User: What does the starting design look like, and how does it sit? It is an antibody Fv against the FeoA-like domain-containing ferrous iron transporter protein from Helicobacter.

Target: MTLYEGIEGQTYKIIQIKTPDETLAHRLLSLGLTKDSQIFLERFSSNKATLAIQINHSKLALRDSEAQIIIVEPL

Starting design: VH: QVQLQQSGAEVKKPGESLKISCEASGYNLTNSLIGWVRQMPGKGLEWMGIISLPQLVARYSPPFQGQVTITADRSITTAYLEWSSLKASDTAMYYCARNDARSPHGGFNPWGQGTLVTVSS VL: DIQMTQSPDSLAVSLGERATINCESSQTIPESPIFGHNLAWYQQKPGQPPKLLISWVSNRASGVPDRFSGSGSGTSFTLTISSLQAEDVAVYYCQQDYLMRITFGQGTRLEIK

The predicted pose of the binder on its target:
């Protein structure tokens, strides 16, 4: 499943990310993401165009298009 | 199954513009990563760049940065490769190839049939 | 960017014998569990687009005969055809993919001896 298909208040395990977006890739690497890293899906915006997530101690805002390329599975 | 259909062969003169296309058909097409590959006559494969249809973000190999433009129209699942001013050295076969951004599979499959571009005076 | 160098440039092998094609990267390809470490092999016959044979160093693509195998790590990778068939005459390419910074090897031409 993609992160965009996730439920607010749930935590997911990251499986893979395939993106040519170098800025996004470097942001995620700087947070120390590894295999089995966990993402907390905090909240979608009212129109679901963006979502707030938490990785470790950091909050991140993602666009819907970015959340659709982050592949996850439930814990 | 996913298939890639490329636009037909082109014969152009130096200085002319060109936009060639790669249309995906099948299922799960909106998750497509579409790469472009050049093969000059008698030469090997050269990776030119890739576009993410989910994100509409492109990335170019350094020799091709600023030399071509890669775009896509997500509504018809089609990627494009465009030159603003062709050179004789752009004469080559151009392939598109797909990877699924949601699949764990690596590599590019399928490939388009190729578009032969000939640029001559 | 990571450069890929194949060896040999051309190779002639008798039917039924083992063919070995090597691919060497200019640096260790970084391993990233979430972004991938994808070394792939392609076969290209004259007048045809390339065909994916192997991904993830050693995973055969659907429909690829089991005589094709891939191995390697670090900077050194190998494609092996365990028993050469006439239909295997082609040019073979390796490809690395780290963070969508994709490069090909220069190709290896395989012929029947």
């Amino acid at each position: 499943m993609t992160l965009y298909e996730g439920i607010e208040g749930q935590t997911y395990k990251i499986i893979q990310i395939k993106t040519p977006d170098e800025t996004l890739a470097h942001r995620l690497l700087s947070l120390g993401l590894t295999k089995d890293s966990q993402i907390f899906l905090e909240r979608f915006s009212s129109n679901k165009a963006t979502l707030a997530i938490q990785i470790n101690h950091s909050k991140l805002a993602l666009r819907d298009s970015e959340a659709q390329i982050i592949i996850v599975e439930p814990l | 199954q996913v298939q890639l259909q490329q636009s037909g062969a082109e014969v152009k003169k130096p200085g002319e513009s060109l936009k060639i296309s790669c249309e995906a058909s099948g299922y799960n097409l909106t998750n497509s990563l579409i790469g472009w590959v050049r093969q000059m006559p008698g030469k090997g494969l050269e990776w030119m760049g890739i576009i993410s249809l989910p994100q509409l973000v492109a990335r170019y190999s350094p020799p091709f940065q600023g030399q071509v433009t890669i775009t896509a129209d997500r509504s018809i699942t089609t990627a494009y490769l465009e030159w603003s001013s062709l050179k004789a050295s752009d004469t080559a076969m151009y392939y598109c190839a797909r990877n699924d951004a949601r699949s764990p599979h690596g590599g590019f499959n399928p490939w388009g049939q190729g578009t032969l571009v000939t640029v001559s005076s | 960017d990571i450069q890929m160098t194949q060896s040999p440039d051309s190779l002639a092998v008798s039917l039924g014998e083992r063919a070995t094609i090597n691919c060497e990267s200019s640096q260790t390809i970084p391993e990233s569990p979430i972004f991938g470490h994808n070394l792939a092999w392609y076969q290209q016959k004259p007048g045809q687009p390339p065909k994916l044979l192997i991904s993830w160093v050693s995973n055969r693509a659907s429909g690829v005969p089991d005589r094709f195998s891939g191995s390697g790590s670090g900077t050194s990778f190998t494609l092996t055809i365990s028993s050469l068939q006439a239909e295997d005459v082609a040019v073979y390419y390796c490809q690395q993919d780290y963070l969508m910074r994709i490069t090909f090897g220069q190709g290896t031409r395989l012929e029947i001896k």

Advisor: Nothing here is measured: all structures and effects on binding are model predictions. With each chain numbered sequentially, CDR-H3 hydrogen bonds to the target's Lys18, and CDR-H2 lies against Pro20 and Ile69. VH Arg59 and VL Arg101 form salt bridges with Glu22, while CDR-L1 covers a hydrophobic patch around Ile17.

User: The first trial puts arginine in place of VL Phe35, which rests on the target's Ile17, Ala25 and Leu29. What happens?

Advisor: The variant is a better predicted binder and becomes the template. Arg35 reaches Ile15 and forms a salt bridge with Glu73, which may outweigh the lost hydrophobic packing. VH Pro104 also meets Ile71, although VL Ile34 loses its backbone hydrogen bond to Ile17.

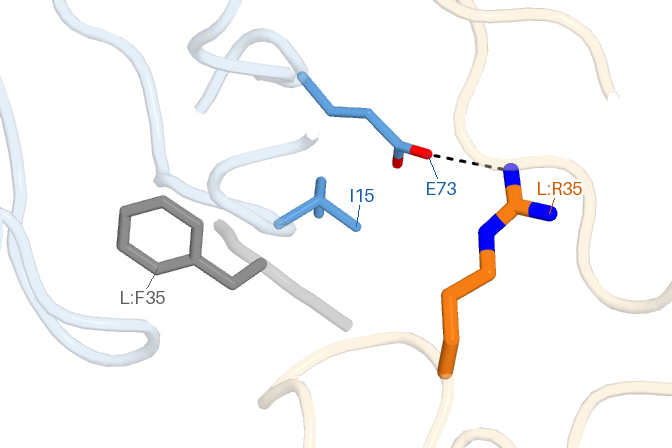
Arginine (orange) in place of VL Phe35 (gray, overlaid on the new pose), with target Ile15 and Glu73 in blue. Only one of the repeated predictions is pictured each time, with dashes for its possible hydrogen bonds; the text goes by what most predictions agree on, which may be fewer bonds.

User: What about isoleucine in place of that VL Arg35, which contacts Ile15 and Glu73?

Advisor: That is predicted to diminish binding, so arginine stays. Isoleucine only grazes Ile17, apparently giving up the salt bridge without recovering phenylalanine's packing.

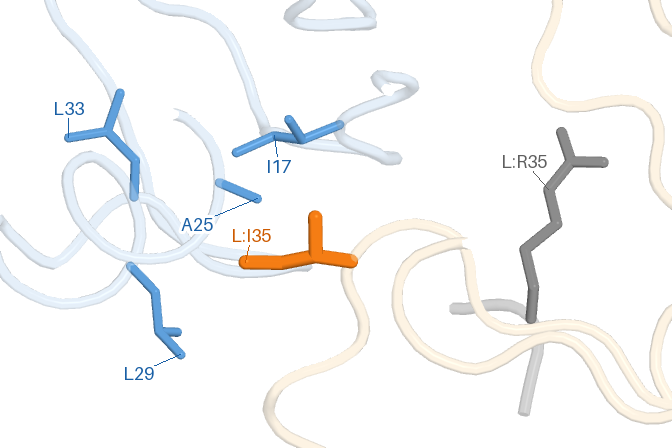
Isoleucine in place of VL Arg35, old binder overlaid, with target Ile17, Ala25, Leu29 and Leu33.

User: VH Asn99 hydrogen bonds to the target's Lys18. How does aspartate fare there?

Advisor: It gives a poorer predicted binder. Asp99 does form a salt bridge with Lys18, while VH Val57 loses Pro20. Possibly the charge pair fails to repay the cost of shedding water from a carboxylate.

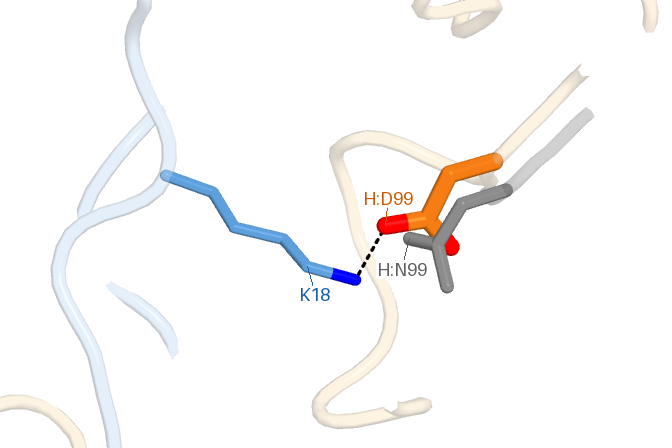
Aspartate in place of VH Asn99, with target Lys18.

User: And leucine in place of VH Ser52, which sits against the target's Pro20?

Advisor: This is predicted to diminish binding greatly. Leucine still touches Pro20, but VH Gln55 loses its hydrogen bond to Thr19, and VH Leu33 moves from Lys18 to Pro20. The extra bulk probably disturbs a close fit.

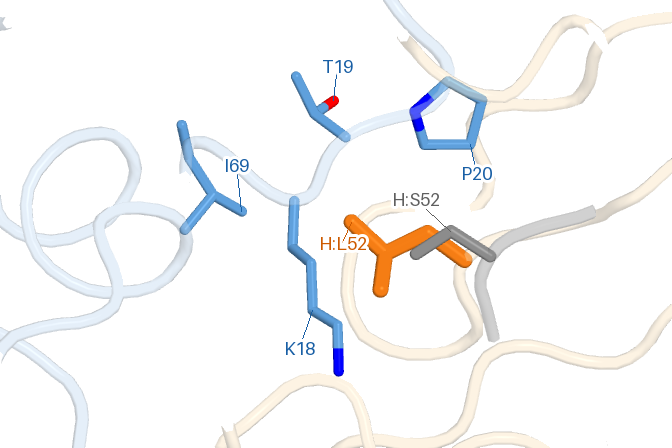
Leucine in place of VH Ser52, with target Lys18, Thr19, Pro20 and Ile69.

User: Next come serine in place of VL Arg35 and lysine in place of VL Arg101. The arginines pair with the target's Glu73 and Glu22, respectively.

Advisor: The result is a far poorer predicted binder. Ser35 merely brushes Gln16 and Ile17, and Lys101 hardly reaches Glu22 despite keeping the charge. Losing both salt bridges is the likely cause, though their shares cannot be separated.

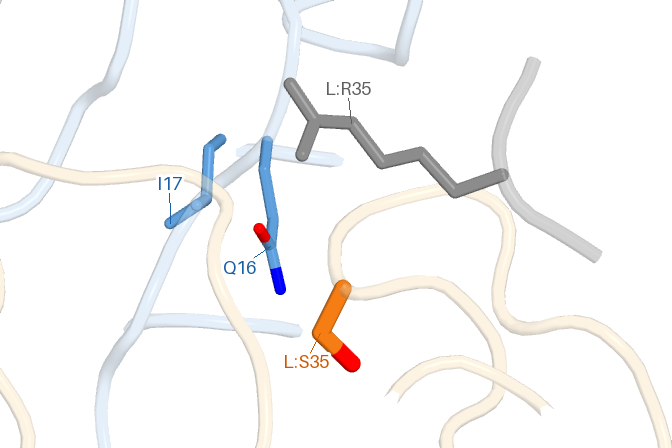
Serine in place of VL Arg35, old binder overlaid, with target Gln16 and Ile17.

User: How about serine in place of VH Asn99, the partner of Lys18, with aspartate in place of VL Tyr98, which has no steady target contact?

Advisor: Predicted binding is essentially unchanged, and the template stays. Serine keeps the hydrogen bond to Lys18, and Asp98 finds no lasting partner either. A neutral polar group seems sufficient at VH position 99.

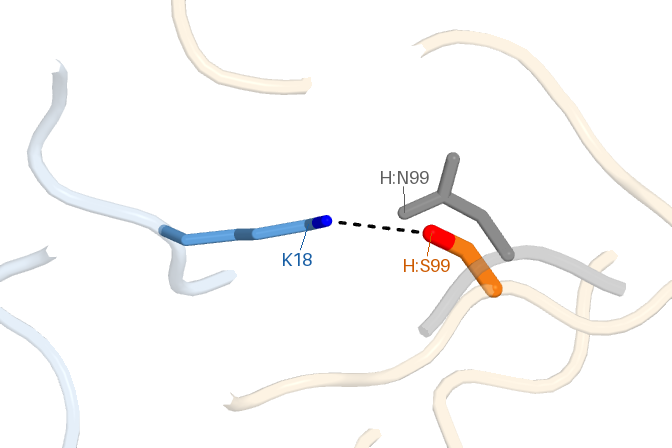
Serine in place of VH Asn99, with target Lys18.

User: What does alanine do in place of VH Ser52, beside the target's Pro20?

Advisor: It is predicted to diminish binding. Alanine keeps the Pro20 contact, yet VH Gln55 again lets go of Thr19. Smallness alone is apparently not enough, and serine's hydroxyl may help organize the loop.

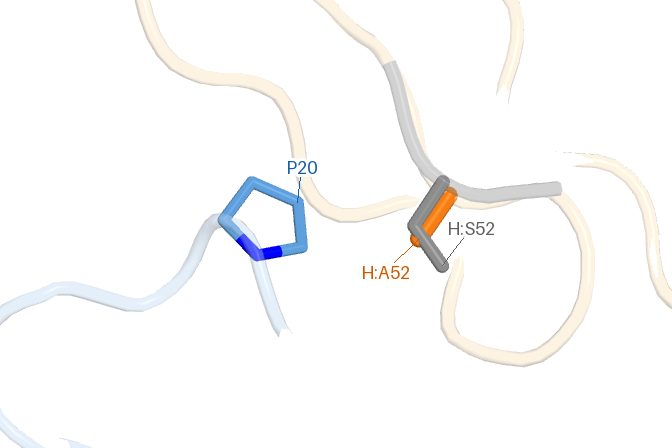
Alanine in place of VH Ser52, with target Pro20.

User: Now leucine in place of VL Ile34 and glycine in place of VL Met100. In this template, Ile34 touches the target's Lys13, Ile15 and Glu73, and Met100 touches Lys18 and Pro20.

Advisor: Together they make a much poorer predicted binder, with no reliable placement on the target. Glycine removes a packing side chain and leucine moves a branch point, so either could be responsible.

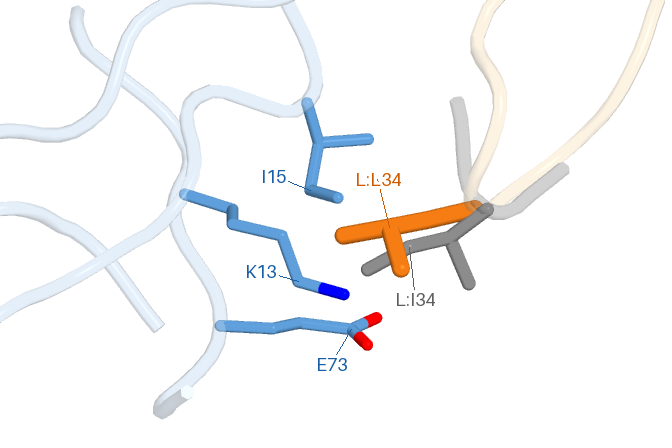
Leucine in place of VL Ile34, laid onto the template's pose, with target Lys13, Ile15 and Glu73.

User: What about leucine in place of VH Ala101 and arginine in place of VH Ser103? The alanine skims the target's Lys18 and Ile71, and the serine has a backbone hydrogen bond with Lys18.

Advisor: The pair is predicted to boost binding and is carried into the template. The pose shifts: Leu101 packs against Lys18 and Ile69, and Arg103 keeps the backbone bond. VH Arg102 gains a backbone bond with Met1 and VH Pro54 meets Gln68, although VH Leu33 and His105 release Lys18. Fuller packing may explain the gain, but neither mutation is tested alone.

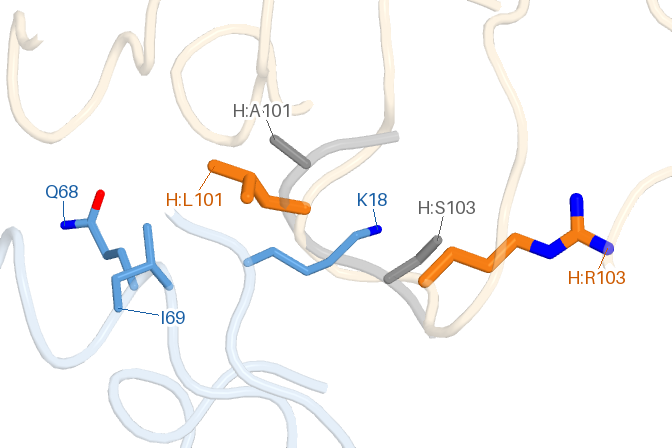
Leucine in place of VH Ala101 and arginine in place of VH Ser103, with target Lys18, Gln68 and Ile69.

User: VH Arg102 now bonds to the target's Met1 backbone and lies against Thr2 and Glu5. What if it becomes isoleucine?

Advisor: That is predicted to diminish binding sharply. Isoleucine keeps only Thr2, while VH Pro104 loses Ile15 and Ile71, and VH His105 loses its backbone bond with Gln16. Arginine's long, positive side chain near Glu5 probably steadies this stretch of CDR-H3.

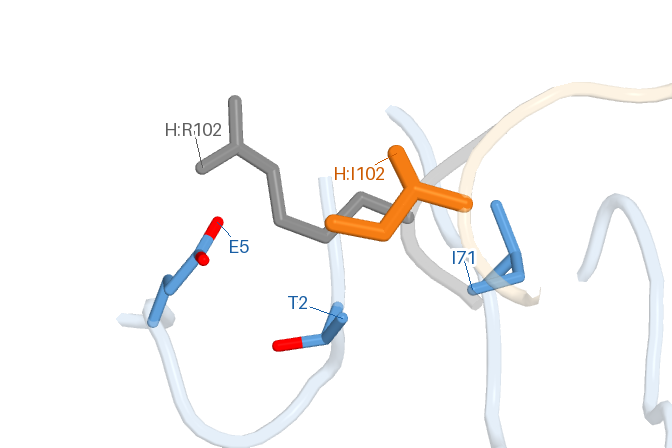
Isoleucine in place of VH Arg102, with target Thr2, Glu5 and Ile71.

User: And tyrosine in place of VL Ile34, which now has a backbone bond to the target's Ile17 and packs against Ile17, Ala25 and Leu29?

Advisor: This variant is a poorer predicted binder. Tyrosine touches the same three residues and hydrogen bonds to Ala25's backbone, but the Ile17 backbone bond disappears and VL Met100 loses Thr19. The larger ring may keep the loop from seating closely.

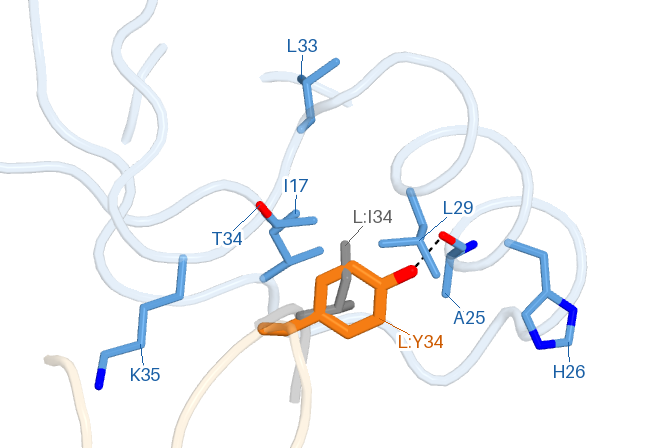
Tyrosine in place of VL Ile34, with target residues including Ile17, Ala25 and Leu29.

User: How does threonine do in place of VH Ser52, against the target's Pro20?

Advisor: It yields a far poorer predicted binder, with no dependable pose. The hydroxyl is retained, so the added methyl branch presumably crowds the site or distorts the loop.

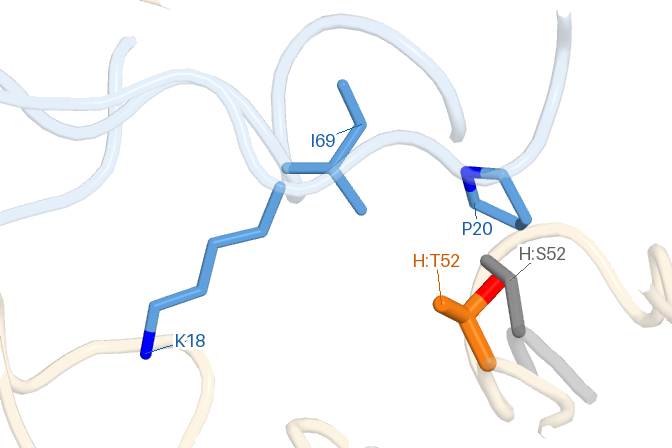
Threonine in place of VH Ser52, with target Lys18, Pro20 and Ile69.

User: VH Gly106 makes only a glancing contact with the target's Lys18. What about arginine there?

Advisor: The mutation is predicted to diminish binding substantially. Arginine finds no stable partner, and VL Ile34 loses its backbone bond to Ile17. The contacts explain little, but CDR-H3 may need glycine's flexibility or small size.

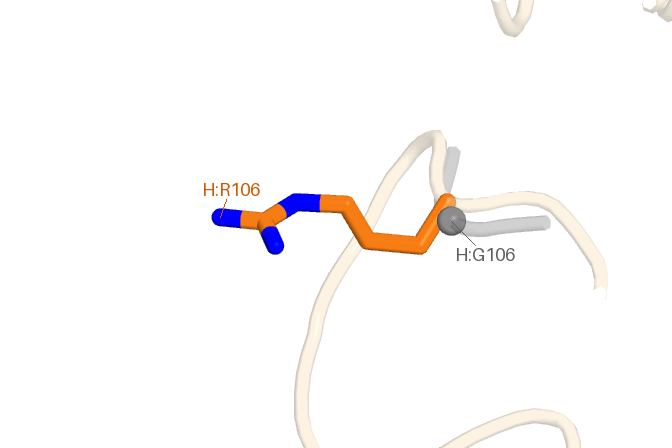
Arginine in place of VH Gly106, with no target residue near enough to draw.

User: Consider methionine in place of VH Arg59 and tyrosine in place of VH Leu101. Arg59 touches the target's Pro20 and pairs with Glu22, while Leu101 rests on Lys18 and Ile69.

Advisor: This is a much poorer predicted binder, and its placement is uncertain. Methionine cannot form the salt bridge, and tyrosine may be too bulky, but the blame cannot be divided.

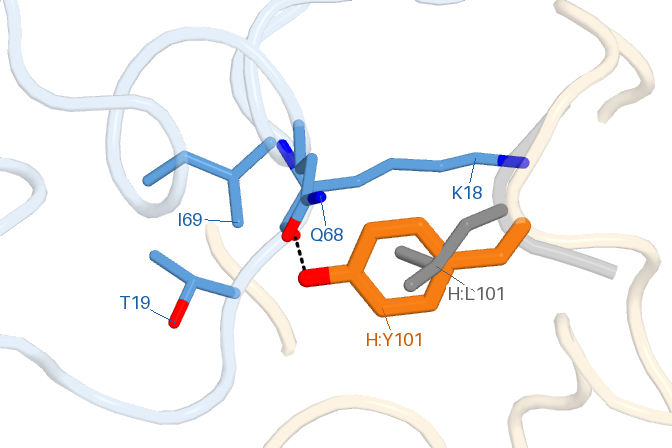
Tyrosine in place of VH Leu101, with target Lys18, Thr19, Gln68 and Ile69.

User: And proline in place of VH Val57, which touches the target's Asp21, with glutamate in place of VH Leu101, which touches Lys18 and Ile69?

Advisor: These are predicted to diminish binding markedly. The pose is different, with Pro57 holding no steady contact and Glu101 hydrogen bonding to Asn47. Proline may reshape CDR-H2, or a charge may be unwelcome beside Ile69.

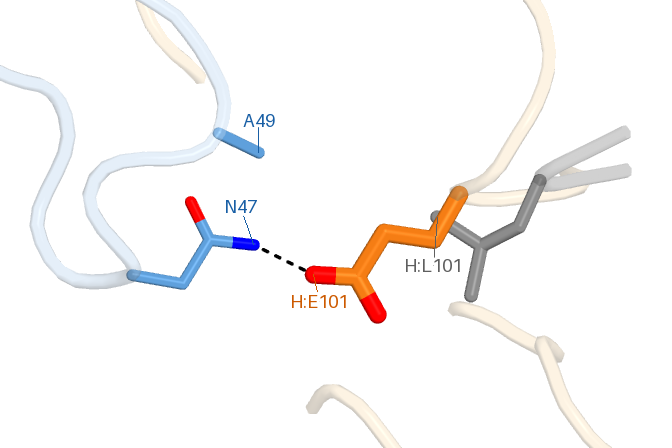
Glutamate in place of VH Leu101, old binder overlaid, with target Asn47 and Ala49.

User: Which design comes out best?

Advisor: The template carrying VL Arg35, VH Leu101 and VH Arg103. It is a far better predicted binder than the start, with a confidently modelled interface.

Final design: VH: QVQLQQSGAEVKKPGESLKISCEASGYNLTNSLIGWVRQMPGKGLEWMGIISLPQLVARYSPPFQGQVTITADRSITTAYLEWSSLKASDTAMYYCARNDLRRPHGGFNPWGQGTLVTVSS VL: DIQMTQSPDSLAVSLGERATINCESSQTIPESPIRGHNLAWYQQKPGQPPKLLISWVSNRASGVPDRFSGSGSGTSFTLTISSLQAEDVAVYYCQQDYLMRITFGQGTRLEIK

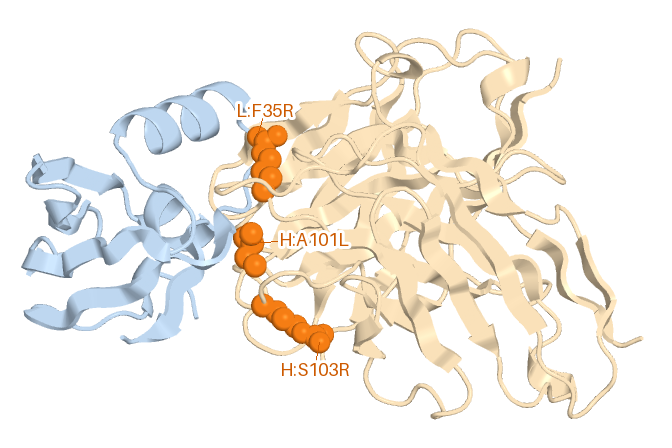
The final complex, with the target pale blue, the binder pale orange and the mutated side chains as orange spheres.

User: So what does this target want from a binder?

Advisor: The predictions favor a close fit around its Lys18–Pro20 loop. Lys18 takes backbone hydrogen bonds from CDR-H3 and a neutral partner at VH position 99, either asparagine or probably serine. Pro20 suits the small, unbranched, polar VH Ser52.

Acidic residues are best met by arginines: VH Arg59 and VL Arg101 at Glu22, and VH Arg102 near Glu5. VL Arg35 is also favored, although its Glu73 salt bridge is not seen in the final pose. Hydrophobic surfaces take aliphatic side chains: VL Ile34 on Ile17, Ala25 and Leu29, VH Leu101 on Ile69, and VL Met100 along Lys18 to Pro20. Evidence for VH Arg59, Leu101 and Arg103 and for VL Met100 and Arg101 comes only from paired mutations.

The predictions argue against replacing VH Ser52, Arg102 or Gly106, against aspartate at VH position 99, and against tyrosine at VL position 34. A new salt bridge or hydrogen bond does not necessarily help when neighboring contacts slip.